The target was the substrate-binding protein of an iron complex transport system from Actinomycetes.

Target sequence: MGTGDKRTAAVLYPTVGGGVTYAYGSTSMAHPQLEAAGFTNVFAESKERVFEVTLEELLGRNPDVLILLYSDGDPKAVEQAVTSLPGTEKLKAVASGNVLPQLFNFTEPPSPLSVDGLEKIVTRFQAPA

Starting design, a minibinder of 63 residues: SAALFKRVVREYKKMSPSQKAELLRRFEEKYDLNGPFYGSGTGLSPEEILEERLRNTIEILNQ

Folding the sequences together gives this model.
């Protein structure tokens, strides 16, 4: 039985400096990519492709894994911009270190790059605990 | 759109490493990566845009 053994995930686009964070719903490329990786998208009920999300909303869903999209810059800086914000340490994904920065083009716009993005996600999170 | 992405994955995995490298190089040069705003103002729904892009990707992979 496959129920209850799927980890949950969210794909986010944080703003460096603690500004607005976006999340991705069921009409975004993030959704089939997460499902192909074996995750349940915690925002699957949203029909919007991309929408603003608060930390409170994210904590309420508390995904096991976070994928953090960015367009430029250092992936470590993007990861740290999120993990250093007060309150994010309460997220399971942050507390367990299951946070993966990924270039936006490997997830959101549908393209051949979406497969490389999928493979990066699978490679990162397939390992035994 | 899950079925379409499965087809994209299947077709992409048939390619040799050199075919993948050439495709990605061509795609990088031609693809408009405007992020959250791709497809805005087209009159298509987000789901329609996603499916259209996935079908186009399949066509690219089957060239």
């Amino acid at each position: 039985m496959g129920t209850g053994d799927k980890r949950t995930a969210a794909v986010l686009y944080p703003t460096v400096g603690g500004g607005v964070t976006y999340a991705y719903g069921s009409t975004s490329m993030a959704h089939p990519q997460l499902e192909a990786a074996g995750f349940t998208n915690v925002f699957a009920e949203s029909k919007e492709r991309v929408f603003e999300v608060t930390l409170e909303e994210l904590l309420g869903r508390n995904p096991d894994v976070l994928i953090l999209l960015y367009s430029d810059g250092d992936p470590k800086a993007v990861e740290q911009a999120v993990t250093s914000l007060p309150g994010t340490e309460k997220l399971k994904a942050v507390a367990s270190g299951n946070v993966l920065p990924q270039l936006f083009n490997f997830t959101e716009p549908p393209s051949p790059l979406s497969v490389d993005g999928l493979e990066k996600i699978v490679t990162r999170f397939q390992a035994p605990a | 759109s899950a079925a379409l992405f499965k087809r994209v994955v299947r077709e992409y995995k048939k390619m040799s490493p050199s075919q993948k490298a050439e495709l990605l190089r061509r795609f990088e040069e031609k693809y408009d990566l405007n992020g959250p705003f791709y497809g805005s103002g087209t009159g298509l729904s987000p789901e329609e845009i996603l499916e259209e892009r996935l079908r186009n990707t399949i066509e690219i992979l089957n060239q």

The site centred on a proline-rich target loop, E108 to S111, and the helix after it, where nonpolar P112, L113, V115 and L118 lay beside acidic D116 and E119. Target M29, P32, Q33 and A36 extended this surface, and nearby loops supplied T27, S28 and R49. The binder faced it with three helices and a loop. All structures and changes in binding described here were computational predictions, untested by experiment. Each variant was compared with the parent sequence, meaning the best design up to that point.

The first variant, L23F in helix 2, ranked lower. Binder L23 had rested against target P112, but with phenylalanine the binder could not be placed reliably. The larger, flatter ring may have suited that space less well.

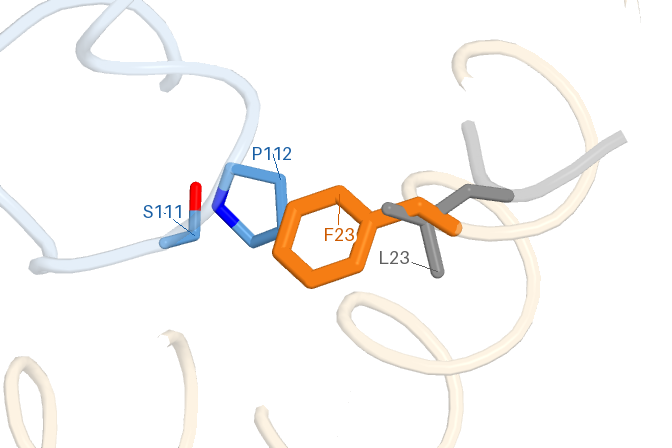
L23F overlaid on the parent's pose, with the old side chain in gray, the new one in orange, and target S111 and P112 in blue. Throughout, dashed lines are the polar contacts of just the one model drawn; the text goes by what most predictions agree on, which may be fewer bonds.

Combining L24F with L54E gave a far lower rank. Binder L24 had covered target P112 and L113, while L54 only grazed target M29. No dependable binding arrangement emerged, and either the added bulk or a charge near a nonpolar surface could have been responsible.

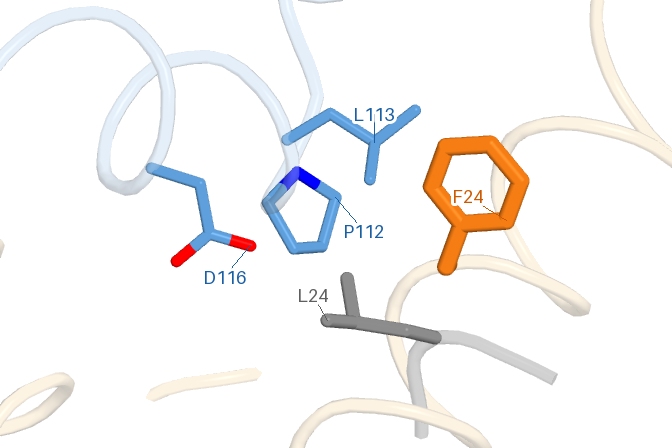
L24F overlaid on the parent's pose, near target P112, L113 and D116.

The variant with F5W and L24K ranked lower, and its position on the target was uncertain. Binder F5, in helix 1, had nestled among target M29, P32, Q33, A36, S114, V115 and L118. Tryptophan may have been too large there, and lysine may have replaced leucine poorly against target P112 and L113.

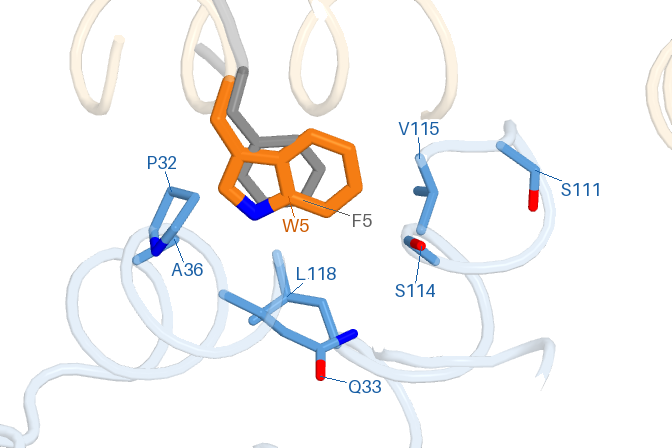
F5W among target P32, Q33, A36, S114, V115 and L118.

E47A and L50G, both in helix 3, together ranked far lower. Binder E47 had only brushed target T27, whereas L50 had lain against target S28, M29 and P110. Glycine removes the side chain and tends to destabilize helices, which could explain why no well-defined complex was predicted, although its effect was not isolated.

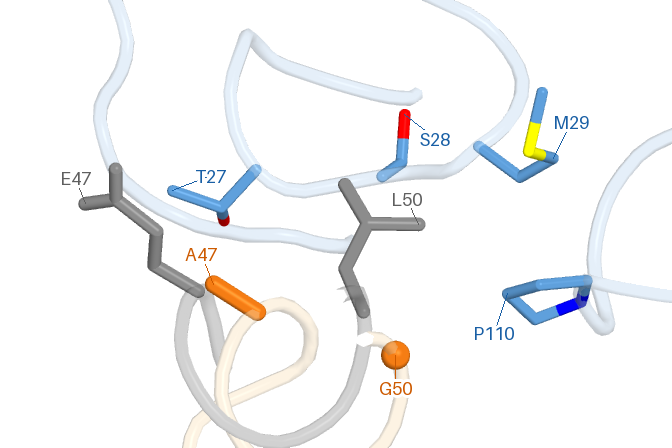
L50G and E47A overlaid on the parent's pose, beside target T27, S28, M29 and P110.

Pairing V8I with Y31L lowered the rank. Binder V8 had made marginal contact with target V115, and Y31, in the loop, had no lasting partner on the target. The variant's placement was unreliable, a result these sparse contacts did not explain.

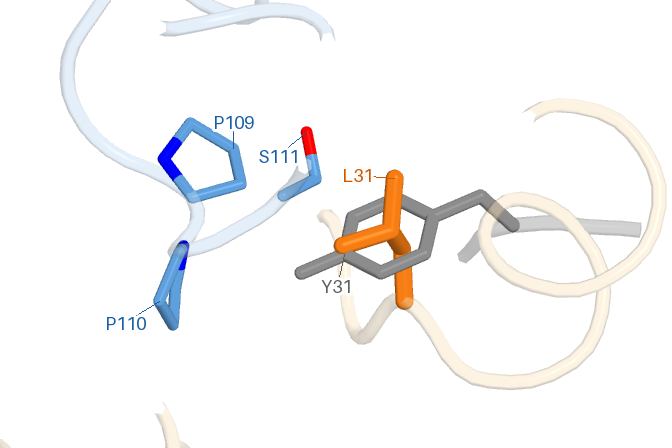
Y31L near target P109, P110 and S111.

The single loop mutation F37Y ranked higher and entered the parent sequence. Binder F37 had just reached target R49, and the tyrosine held no steady contact in this model, but binder P46 now leaned on that arginine. The benefit may therefore have been indirect, perhaps through a small adjustment of the loop.

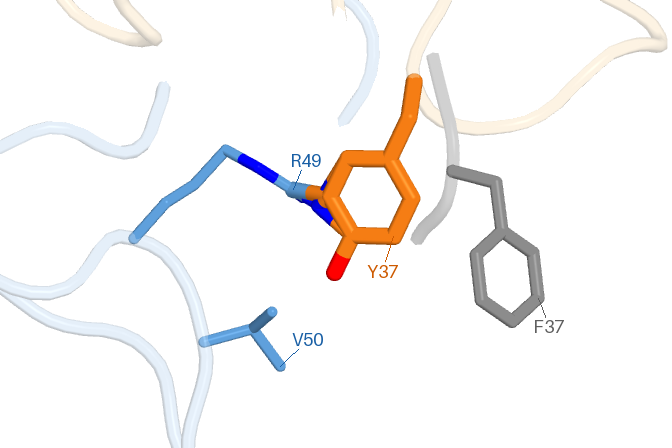
F37Y near target R49 and V50.

A variant carrying K6L and T57I ranked far higher, and both mutations were kept. In helix 1, binder K6 had lacked a stable contact, whereas leucine met target A36. In helix 3, T57 had skimmed target P112, whereas isoleucine sat against both S111 and P112. Each mutation put a hydrocarbon side chain in place of a polar one and probably buried more nonpolar surface, but their shares of the gain could not be separated.

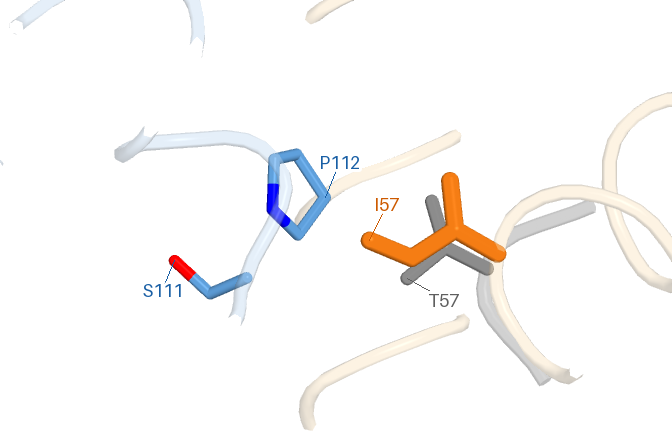
T57I beside target S111 and P112.

Against this new parent, V9Y with S18A ranked lower. Tyrosine retained the contacts of binder V9 with target V115 and L118 and also reached E119, while binder position 18 had no steady contact before or after. The contacts offered no clear cause, but touching more of the target was evidently not enough.

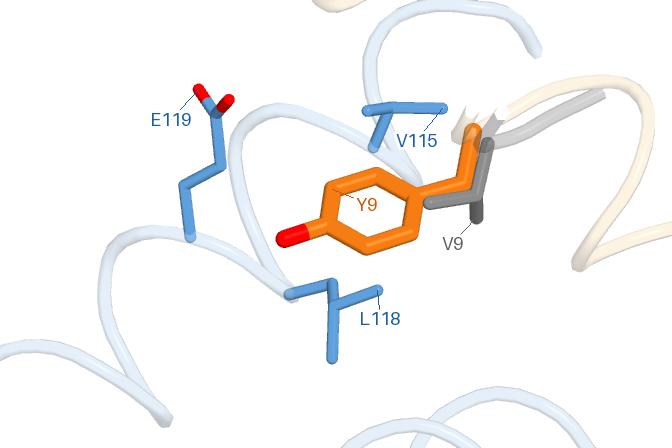
V9Y beside target V115, L118 and E119.

V8I and L50I together raised the rank and were carried forward. Binder I8, like the valine, only grazed target V115. In the parent, binder L50 had touched target M29 and P110; isoleucine added S28, and binder P46 gained target T27. The differently branched side chain may have seated helix 3 more snugly, though a contribution from I8 could not be excluded.

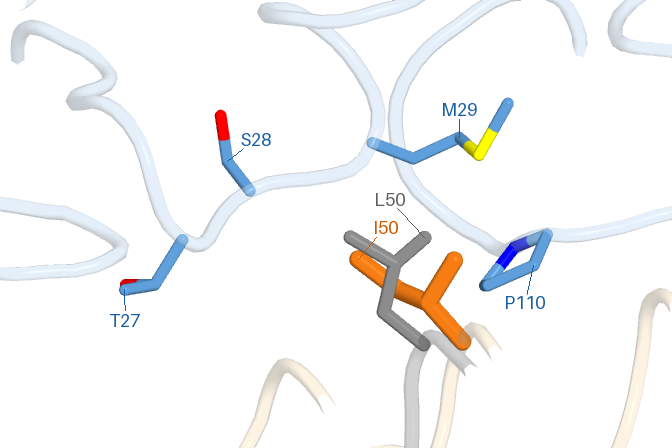
L50I beside target T27, S28, M29 and P110.

The rank fell far below the parent's with F27L and R53A. Binder F27 had covered target S111 and P112, and binder R53 had lain along target P110. With both side chains shortened, no trustworthy placement was found, suggesting that coverage of this proline-rich stretch mattered. Even arginine can provide such coverage through the hydrocarbon part of its side chain.

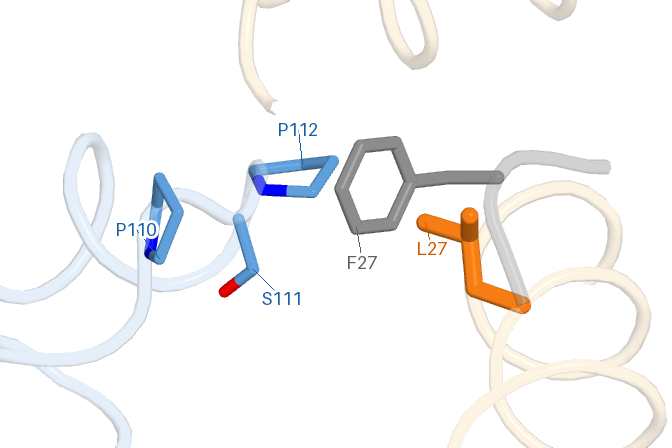
F27L beside target P110, S111 and P112.

F5V combined with Y38F ranked lower. Of the broad patch occupied by binder F5, valine reached only target A36, and binder V9 lost target L118, although I8 settled onto target V115. In the loop, removing the hydroxyl of Y38 eliminated a hydrogen bond to target E108. The ring still touched E108 but exchanged target P109 and P110 for R49. Losses at either position could have accounted for the result.

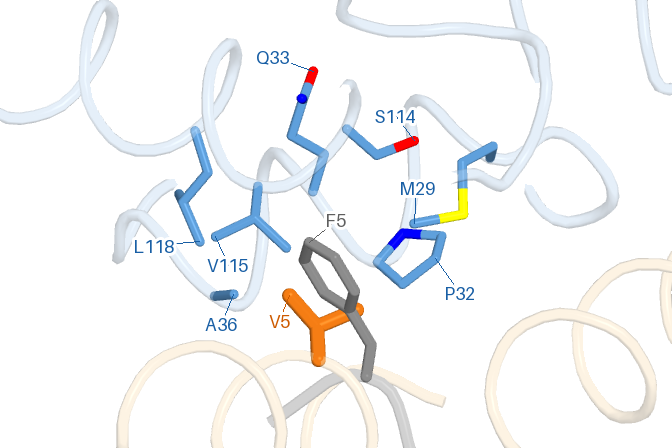
F5V among target M29, P32, Q33, A36, V115 and L118.

With I8G and K20E, the design ranked far lower. Binder I8 and K20 had only fringe contacts, with target V115 and E119 respectively, and both disappeared. The binder also shifted: its Y31 met target P110, its F5 lost target M29, and its Y12 lost both packing and a hydrogen bond with target D116. Glycine may have loosened helix 1, or glutamate may have been repelled by the acidic edge of the site.

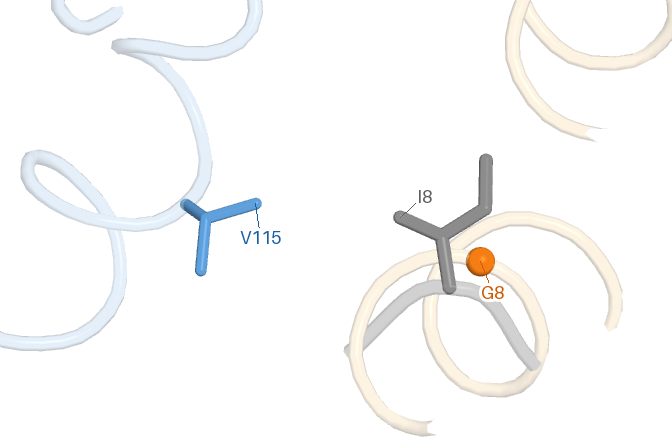
I8G near target V115.

The F5R and Y38W variant ranked far lower and yielded no convincing complex. Arginine brought a charge to the largely nonpolar patch that binder F5 had filled. Tryptophan lacked the hydroxyl with which binder Y38 had bonded to target E108, and it may have fitted poorly against target P109 and P110.

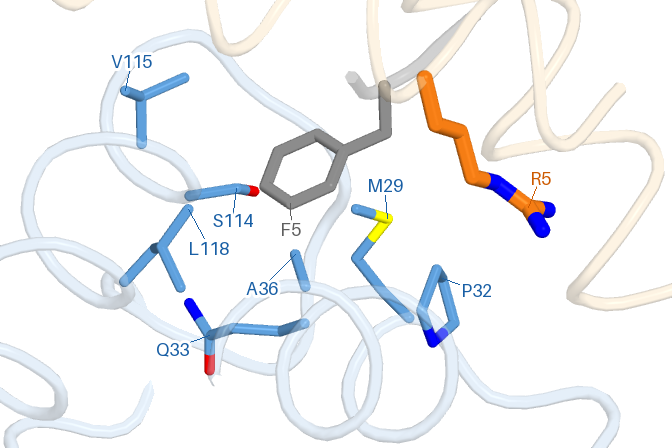
F5R overlaid on the parent's pose, among target M29, P32, Q33, A36, V115 and L118.

Joining V9Y to the reversion I50L produced a lower rank. Tyrosine again added target E119, and leucine traded target S28 for P32. Elsewhere, binder N34 lost its hydrogen bond to target N105, and binder P46 left target T27. Both variants containing V9Y had now ranked lower, consistent with a preference for valine, but neither tested it alone.

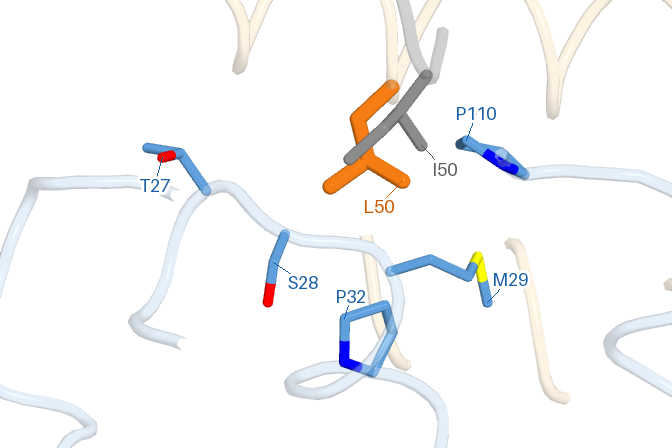
I50L beside target T27, S28, M29, P32 and P110.

F5E and N34D together ranked far lower. Glutamate kept only target A36 from the phenylalanine's contacts, and aspartate gave up the hydrogen bond to target N105. The binder moved, forming a salt bridge from its K13 to target E119 and bringing its Y31 and L33 onto target P110. Meanwhile, binder V9, F27 and P46 parted from target V115, S111 and R49, respectively. The new contacts apparently could not make up for those lost.

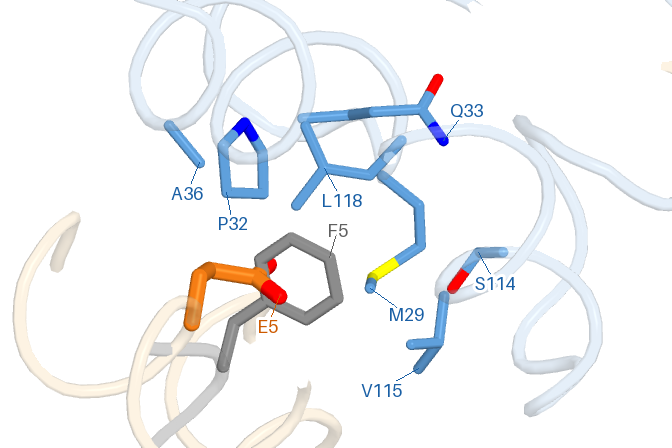
F5E among target M29, P32, Q33, A36, V115 and L118.

L23F paired with L33V ranked far below the parent. Binder position 23 still touched target P112, but where L33 had rested on target S111, the shorter valine only brushed P109 and S111. Binder L24, P46 and I57 also lost target L113, T27 and P112, respectively. Since L23F alone had ranked lower in the starting design, its bulk may have displaced neighbouring side chains, with L33V possibly adding to the loss.

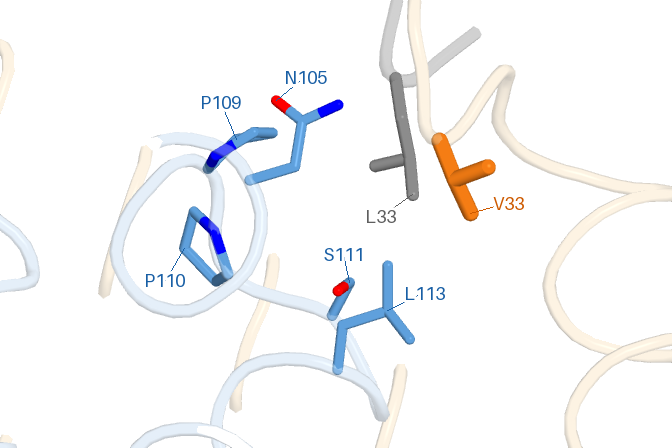
L33V near target N105, P109, P110, S111 and L113.

The best design overall carried K6L, V8I, F37Y, L50I and T57I. It ranked far higher than the starting design, and its interface was predicted with confidence.

Final sequence: SAALFLRIVREYKKMSPSQKAELLRRFEEKYDLNGPYYGSGTGLSPEEIIEERLRNIIEILNQ

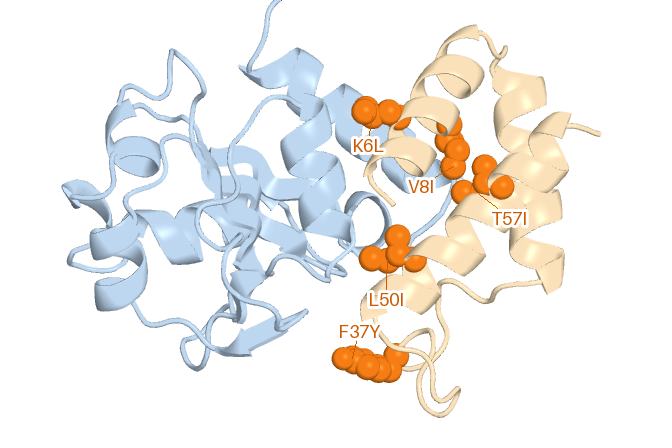
The final complex, with the target in pale blue, the binder in pale orange, and side chains that differ from the start as orange spheres.

Against this target, the predictions favored closely fitted nonpolar side chains on two adjoining surfaces. On the first, binder F5 filled the patch between target M29, A36 and V115, flanked by aliphatic L6 and compact V9. On the second, binder L23, L24, F27, L33 and I57 surrounded target S111 to L113, while branched I50 and long R53 covered target P110. Polar groups were placed where they had partners, with binder Y12, N34 and Y38 hydrogen bonding to target D116, N105 and E108, respectively. In the final model, binder Y37 and P46 also lay against target R49.

The predictions disfavored variants that replaced F5, enlarged the residues at binder positions 9, 23 or 24, shortened those over the proline-rich loop, or removed the binder loop's hydrogen bonds. Variants with glycine in a helix or a new charge against the nonpolar surface also ranked lower. Because most mutations came in pairs, these cautions applied more firmly to the combinations than to any single residue.